User: How does an antibody cover a site where exposed aromatic rings lie among acidic and basic side chains? The target is the membrane-bound lysozyme inhibitor of C-type lysozyme from Yersinia enterocolitica.

Target: CSLVQPKNETLHYQCGGTKLTVMQDNKQDKVSLVLDGKQLTLPQVRAASGAKYSDNHYTFWSKGNTAFVERDEKVIINDCRLLTTPNDSILQGEDR

Starting Fv: VH: QVQLVQSGAEVKKPGASVKVSCKASGYDLAYRFMHWVRQAPGQGLEWMGYIFSYFRDIKYNEKFKGKATMTSDTSASTAYMELSSLRSDDTAVYYCARSGGDSGALAYWGQGTTVTVSS VL: DIVMTQSPSTLSASVGDRVTITCKASQSVNKYVAWYQQKPGKAPKLLISDASNLESGVPSRFSGSGSGTEFTLTISSLQPDDFATYFCQQSLDLPLTFGQGTKLEIK

Predicted structure:
Amino acid sequence: CSLVQPKNETLHYQCGGTKLTVMQDNKQDKVSLVLDGKQLTLPQVRAASGAKYSDNHYTFWSKGNTAFVERDEKVIINDCRLLTTPNDSILQGEDR
Amino acid sequence: QVQLVQSGAEVKKPGASVKVSCKASGYDLAYRFMHWVRQAPGQGLEWMGYIFSYFRDIKYNEKFKGKATMTSDTSASTAYMELSSLRSDDTAVYYCARSGGDSGALAYWGQGTTVTVSS
Amino acid sequence: DIVMTQSPSTLSASVGDRVTITCKASQSVNKYVAWYQQKPGKAPKLLISDASNLESGVPSRFSGSGSGTEFTLTISSLQPDDFATYFCQQSLDLPLTFGQGTKLEIK
């Protein structure tokens, strides 16, 4: 049986001097992230370029390995590059 | 306030090229679509393409591939559209326009740049 | 390409009249239709987005409706400032395409 399913992924971005973690739910076309101390869930909306997720207050917009975040149409996080380091949970001495 | 101000009118001979500029203010043009729209004399509107500078995404209407080249200089808040190998049927008003929300509707327009190609 | 066909091409009307301009798409465009007003020598001005969303600063006598393949722009009571050319535009698929325009003239 061959299943082709969108995968839920955790995406790690380096955005200048900060990191942004985005949980992508491709089954429901949503992303989740923590901003301003709040967990946000942003549904996908239509865009001609990239993948755009917005609740009309916050927007997460990505394409390839780049992304940015807006709050009320003003960019608050930019210069994001997707980190290709696979597993941040691999720690020295961690019992796995 | 979002504002788009275009370069002035151009008169060119066939075979020349022209580069039209569109200076954006009131927002960072890197994070919005910039569209170019043509209107020949007495005619309707034709979409030429867009550029999204942050994503380095450029799309052309097939009709204008090879004719138009869209670029931007985000540090100067300016988008450009160059037309090459001009012919008399390239005579038109050329607009830059920015989309507003998610709809693809063009909420903000430059004043237009008239390009006249005559021998 | 999605073809947008406006009717009528020219409409003569008087101040105070109610007018309706129709736009038909060659395939479904959902709600993704915009309407523009253009006066001679000026850039187009967005009036309506997403078929029915009135843009800020646009007088409430303008309204839009429709979905799928058939869309209308209505002006409930014409004012002198409304004599212009009107365009519909679909924004579902690239290339973006415009109707051929409707010239609204004073009768």
């Amino acid at each position: 049986c061959s299943l082709v399913q969108p995968k839920n992924e955790t995406l790690h971005y380096q955005c200048g001097g900060t990191k942004l973690t985005v949980m992508q739910d491709n089954k429901q076309d949503k992303v989740s992230l923590v901003l301003d101390g709040k967990q946000l869930t942003l549904p996908q909306v239509r865009a001609a370029s990239g993948a755009k997720y917005s609740d009309n207050h916050y927007t997460f917009w990505s394409k390839g390995n780049t992304a940015f975040v807006e709050r009320d149409e003003k960019v608050i996080i930019n210069d994001c590059r997707l980190l290709t380091t696979p597993n941040d949970s691999i720690l020295q001495g961690e019992d796995r | 306030q979002v504002q788009l101000v275009q370069s002035g009118a151009e008169v060119k001979k066939p075979g020349a090229s022209v580069k039209v500029s569109c200076k954006a203010s009131g927002y960072d043009l890197a994070y919005r679509f910039m569209h170019w729209v043509r209107q020949a004399p007495g005619q309707g509107l034709e979409w030429m393409g867009y550029i999204f500078s942050y994503f380095r995404d450029i799309k052309y209407n097939e009709k204008f591939k090879g004719k138009a080249t869209m670029t931007s200089d985000t540090s100067a808040s300016t988008a450009y559209m160059e037309l090459s190998s001009l012919r008399s049927d390239d005579t038109a008003v050329y607009y830059c326009a920015r989309s507003g929300g998610d709809s693809g509707a063009l909420a903000y327009w430059g004043q237009g740049t008239t390009v006249t190609v005559s021998s | 390409d999605i073809v947008m066909t406006q009717s009528p091409s020219t409409l003569s009307a008087s101040v105070g009249d109610r007018v309706t301009i129709t736009c038909k798409a060659s395939q479904s465009v959902n709600k993704y239709v915009a309407w523009y007003q253009q006066k001679p020598g000026k850039a187009p001005k967005l009036l309506i987005s997403d078929a029915s969303n009135l843009e800020s600063g646009v007088p409430s006598r303008f309204s839009g409706s429709g979905s799928g393949t058939e869309f209308t722009l209505t002006i409930s009571s014409l004012q002198p400032d409304d004599f212009a050319t009107y365009f519909c535009q679909q924004s579902l698929d690239l290339p973006l395409t415009f109707g051929q325009g409707t010239k609204l003239e004073i009768k």

Reply: It has to bury the rings while leaving the charges with partners or water. All structures and outcomes here are computed, with no affinity measurements behind them. HC and LC mark the antibody's heavy and light chains, unmarked residues are the target's, and numbering is sequential along each chain.

User: What does HC Y54L/F55L with LC Y32R do?

Reply: It ranks far worse than the start. Originally, HC Tyr54 and HC Phe55 lie against Phe68 and its neighbours, and LC Tyr32 against Arg46. Losing these rings and adding a positive charge near Arg46 could each hurt, but the variant has no reliable pose and no swap is isolated.

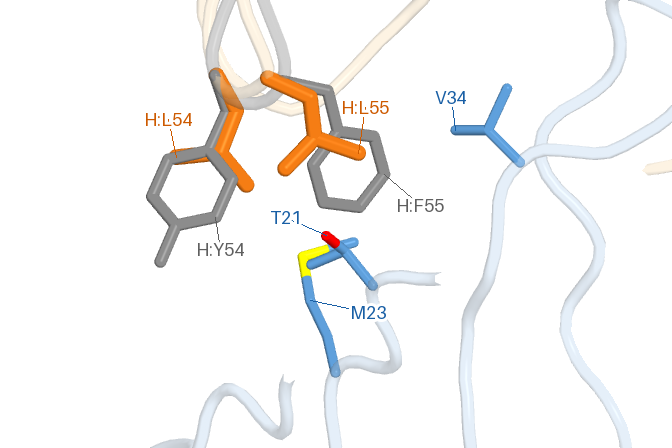
HC Y54L/F55L near Thr21, Met23 and Val34, with the old binder overlaid on the new pose, old side chains gray, new ones orange and target residues blue. Here and below, any dashes link polar atoms that lie close in one sampled model; a bond that most other predictions lack is treated as absent in the text.

User: And HC Y31V/F52I with LC S91Y?

Reply: Predicted affinity is far lower, so the start remains the working design. There, HC Tyr31 covers Phe68, Val75 and Asn78, HC Phe52 meets Trp61 and Phe68, and LC Ser91 hydrogen-bonds to Arg46. The variant cannot be placed with confidence, leaving lost aromatic packing as only a possible cause.

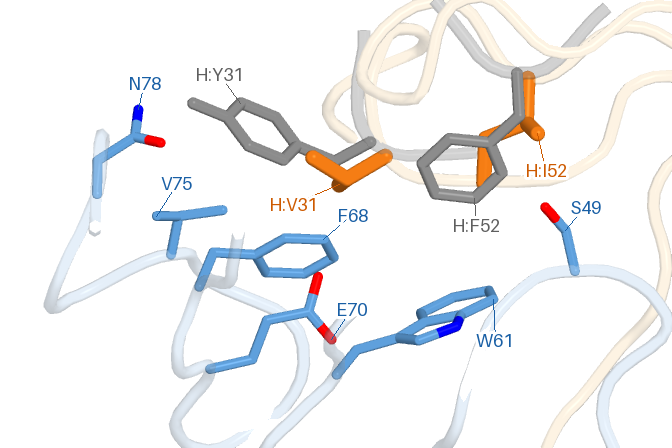
HC Y31V/F52I with Trp61, Phe68 and Val75.

User: What about HC G101H/G104L with LC S91D?

Reply: This step ranks better and becomes the working design. The CDR-H3 glycines offer little contact, whereas HC His101 rests on Glu73 and hydrogen-bonds to Thr59 and, through its backbone, Lys52. HC Leu104 packs against Arg46, while LC Asp91 keeps a backbone bond to that arginine and replaces the serine's hydrogen bond with a salt bridge. Any of these may contribute.

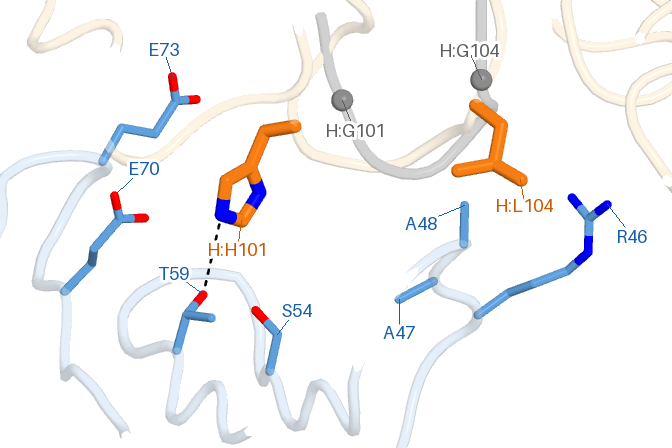
HC G101H/G104L with Arg46, Thr59 and Glu73.

User: How does LC L96Y fare?

Reply: Predicted affinity is slightly higher, and the swap is kept. Unlike the leucine, this CDR-L3 tyrosine just reaches Ala48, and HC Leu104 now packs there too, suggesting a snugger fit around the target loop.

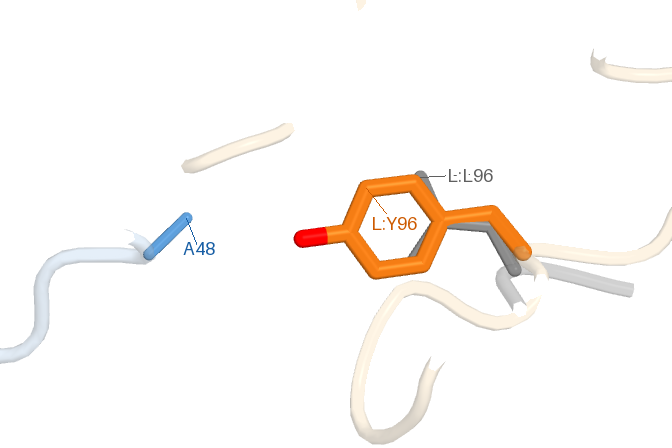
LC L96Y beside Ala48.

User: And LC L92Y?

Reply: It is predicted to be neutral and is not kept. Leucine and tyrosine both merely graze Arg46, so the ring apparently finds nothing more to cover.

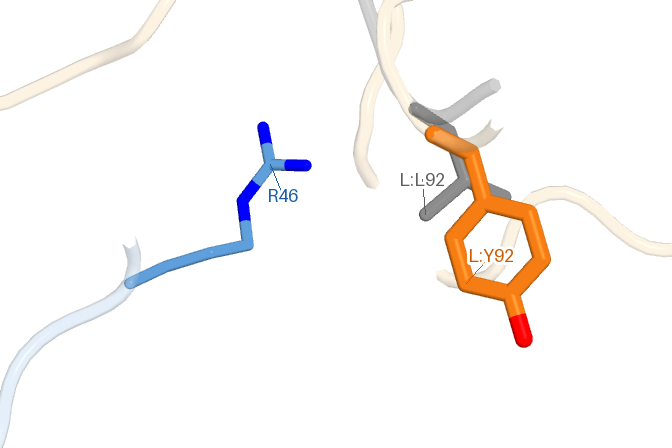
LC L92Y beside Arg46.

User: What happens with LC Y32E?

Reply: It ranks slightly worse, so the CDR-L1 tyrosine stays. Glutamate preserves the packing against Arg46 and adds a salt bridge, and the LC Leu92 backbone gains a bond to Arg46. These gains don't explain the drop, though stripping water from another carboxylate may be costly.

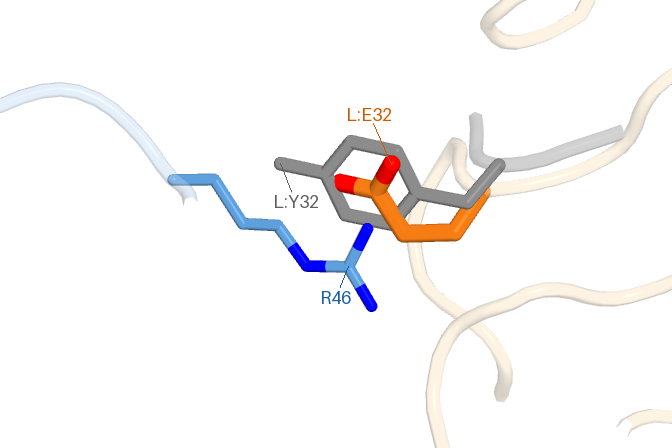
LC Y32E beside Arg46.

User: What about HC Y31S?

Reply: The swap is predicted to be deleterious and is dropped. Serine in this CDR-H1 position still touches Phe68 and bonds to Glu70, but gives up Val75 and Asn78. New contacts from HC Asp28 to Glu73, Lys74 and Val75 apparently cannot replace the ring's coverage.

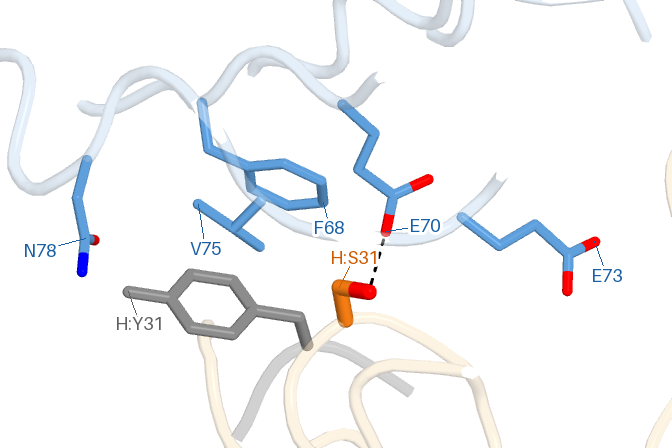
HC Y31S with Phe68, Glu70, Val75 and Asn78.

User: And HC F52W?

Reply: Predicted affinity is lower, so phenylalanine stays. Tryptophan retains Trp61 and Phe68 and adds Ser49, but its CDR-H2 neighbours rearrange. Despite some new contacts, HC Phe55 leaves Trp61 and HC Tyr50 stops packing against Ala48. The larger ring may crowd this aromatic cluster.

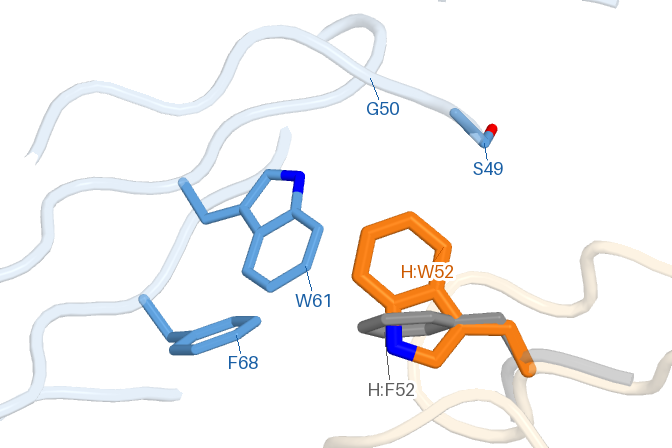
HC F52W with Ser49, Trp61 and Phe68.

User: How does HC R32H compare?

Reply: It ranks about level and is not adopted. The arginine's salt bridge to Glu70 dwindles to a faint contact, while HC His101 picks up a hydrogen bond to Glu70, perhaps compensating.

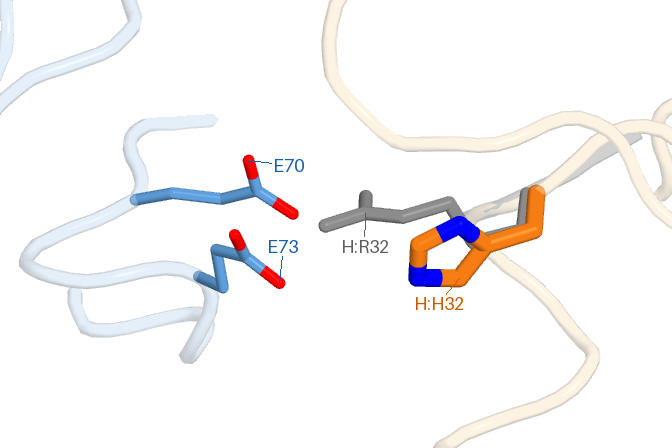
HC R32H with Glu70 and Glu73.

User: And HC R32K?

Reply: Predicted affinity is essentially unchanged. Lysine supplies the same charge and the same bridge to Glu70, and the working design keeps arginine.

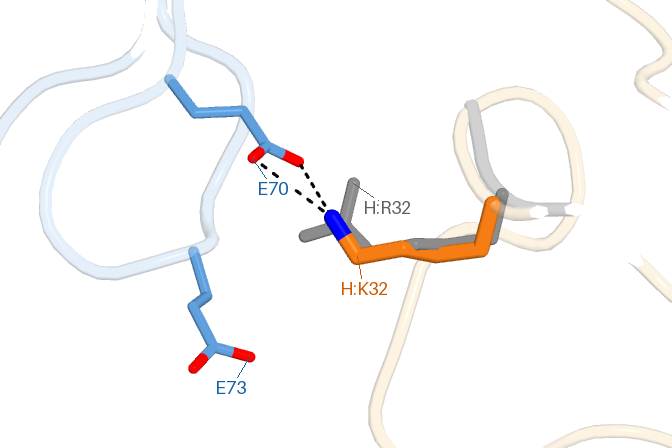
HC R32K with Glu70 and Glu73.

User: What does HC Y54I do?

Reply: It is predicted to be neutral, and tyrosine stays. Isoleucine holds on to Phe68 but loses the Ala67 packing and the hydrogen bonds to the backbone of Ala67, Asp79 and Cys80. Those bonds may be worth little over bonds to water, or new contacts elsewhere, including HC Phe52 and HC Phe55 on Ser49, may offset them.

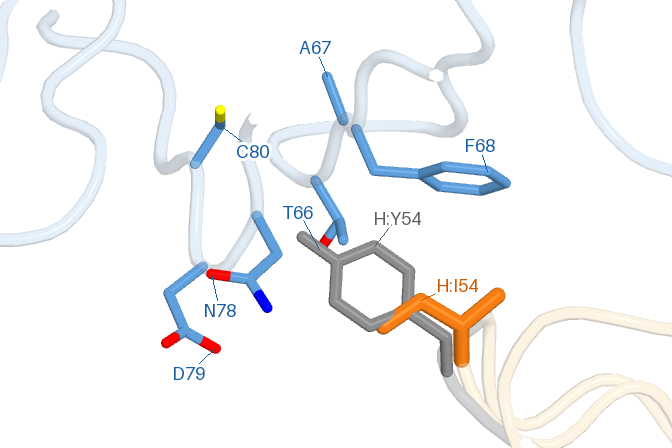
HC Y54I with Ala67, Phe68, Asp79 and Cys80.

User: What about HC Y31W?

Reply: It ranks worse and is set aside. Tryptophan covers Phe68, Val75 and Asn78 as tyrosine does, but lacks the hydrogen bond to Asn78, and HC Tyr54 loses its bond to Cys80. The bulkier ring may fit less comfortably.

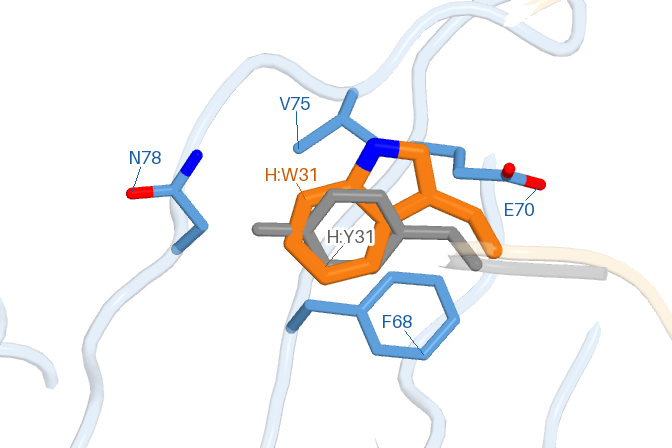
HC Y31W with Phe68, Val75 and Asn78.

User: And HC Y54L with LC D50K/Y96V?

Reply: Predicted affinity is far lower, and none is kept. In the working design, HC Tyr54 lies on Ala67 and Phe68, LC Asp50 skirts Arg46, and LC Tyr96 brushes Ala48. Lysine might repel Arg46, but without a trustworthy pose or separate swaps, the cause stays open.

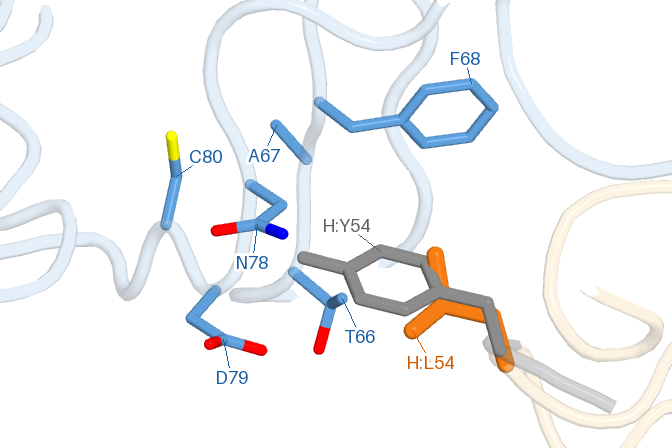
HC Y54L with Ala67, Phe68 and Asp79.

User: How does LC D91R fare?

Reply: It ranks about the same, and aspartate stays. The salt bridge to Arg46 disappears, as does HC Leu104's packing there, but the backbone bond survives and LC Leu92 adds another. Tolerance of a reversed charge suggests that this salt bridge is dispensable.

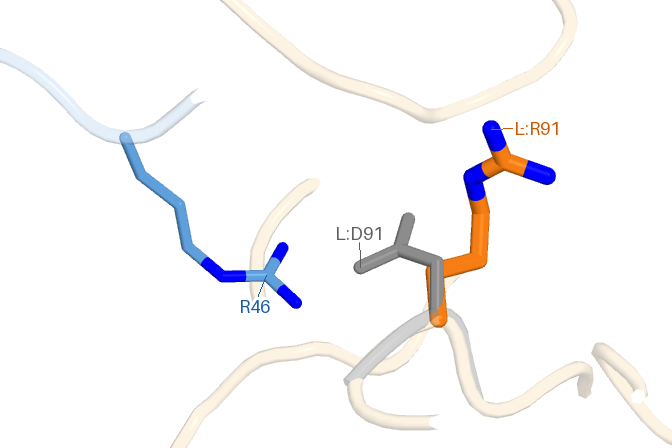
LC D91R beside Arg46.

User: What about HC Y31F?

Reply: This swap is predicted to be neutral and is not carried forward. Phenylalanine covers Phe68, Val75 and Asn78 without bonding to Asn78. Taken with serine and tryptophan, that suggests ring size matters more than the hydroxyl.

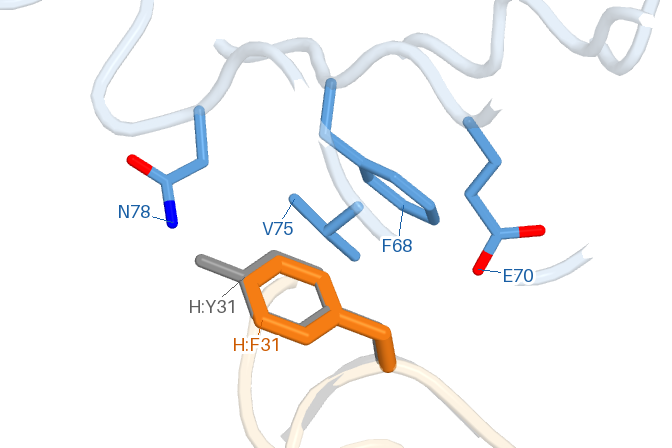
HC Y31F with Phe68, Val75 and Asn78.

User: And HC F33L/L104Y with LC E55K?

Reply: The combination ranks worse and is dropped. HC Leu33 keeps Ala48 but loses the phenylalanine's reach to Ser49 and Trp61. HC Tyr104 retains the leucine's packing, adds Ala47 and bonds to the backbone of Ala47 and Ala48. LC position 55 makes no lasting contact either way. No single swap can be blamed.

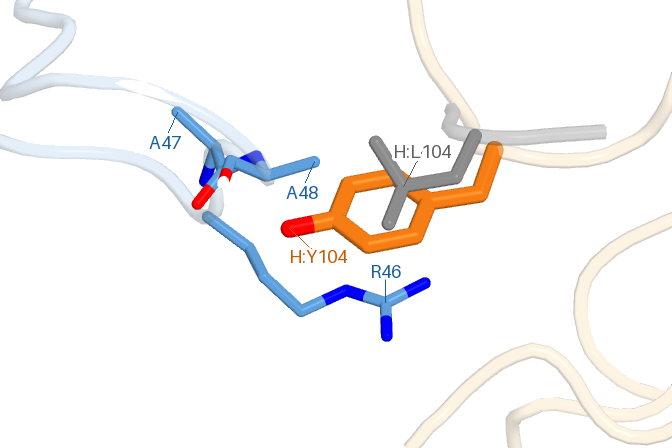
HC L104Y with Arg46, Ala47 and Ala48.

User: What does HC F33P do?

Reply: Predicted affinity is higher, and proline joins the working design. It only brushes Ala48, where phenylalanine packs against Ala48, Ser49 and Trp61. However, HC Arg32 now reaches Trp61, HC Phe52 reaches Ser49, and HC Phe55 reaches Thr66. The compact, rigid residue may shape CDR-H1 so that its neighbours settle closer.

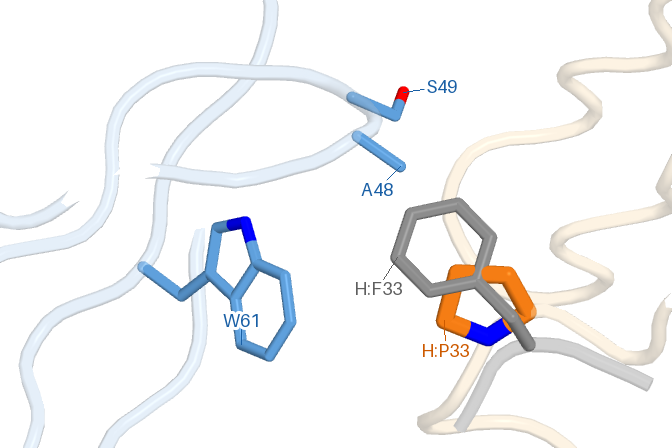
HC F33P with Ala48, Ser49 and Trp61.

User: And LC E55Q/L92Y/Y96W?

Reply: It ranks about level, leaving the working design unchanged. LC Gln55 has no stable contact, and LC Tyr92 and LC Trp96 only skim Arg46 and Ala48, like their predecessors. HC His101 loses its Lys52 bond and HC Leu104 its Ala48 contact, with no evident net cost.

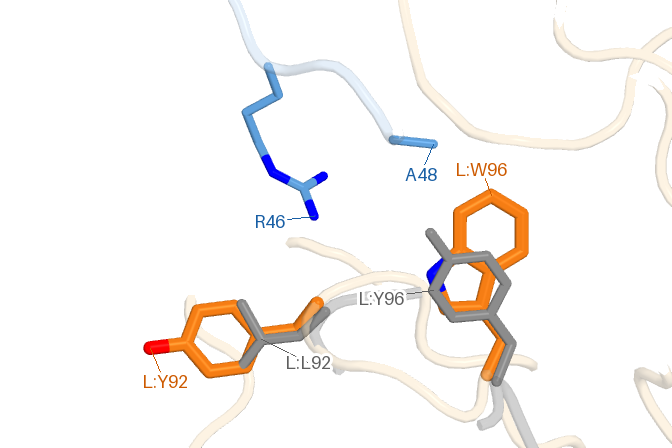
LC L92Y/Y96W with Arg46 and Ala48.

User: Which design ranks best overall, and what does this target want?

Reply: The design carrying HC F33P/G101H/G104L and LC S91D/L96Y ranks far better than the start, with a confidently modelled interface.

Its sequence: VH: QVQLVQSGAEVKKPGASVKVSCKASGYDLAYRPMHWVRQAPGQGLEWMGYIFSYFRDIKYNEKFKGKATMTSDTSASTAYMELSSLRSDDTAVYYCARSGHDSLALAYWGQGTTVTVSS VL: DIVMTQSPSTLSASVGDRVTITCKASQSVNKYVAWYQQKPGKAPKLLISDASNLESGVPSRFSGSGSGTEFTLTISSLQPDDFATYFCQQDLDLPYTFGQGTKLEIK

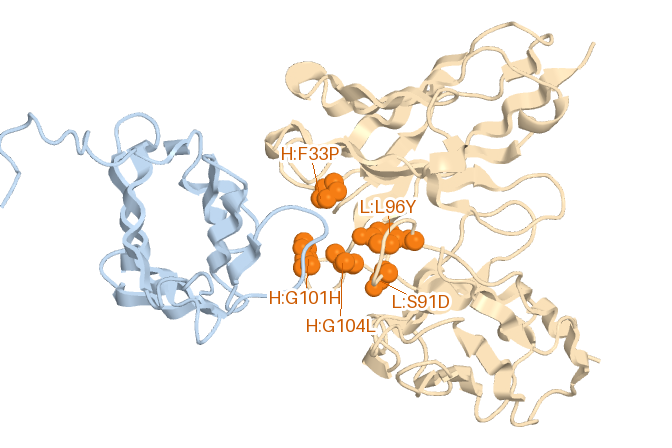
The final complex, with the target pale blue, the binder pale orange and side chains that differ from the start as orange spheres.

The predictions favor an aromatic cover over the strands bearing Trp61 and Phe68, with tyrosine or phenylalanine at HC 31 and phenylalanine at HC 52. HC Phe55 completes that cover, though it is never varied alone, and HC 54 accepts tyrosine or isoleucine. Beside them, proline is preferred to phenylalanine at HC 33.

Around the loop from Arg46 to Ala48, they favor HC Leu104 and LC Asp91, as a set with HC His101 near Lys52, and lean slightly toward tyrosine at LC 32 and LC 96. Individual salt bridges appear less important, since those at HC 32 and LC 91 can go without a clear predicted penalty.

They argue against serine at HC 31, tryptophan at HC 31 or HC 52, and replacing several interface rings at once with non-aromatic side chains.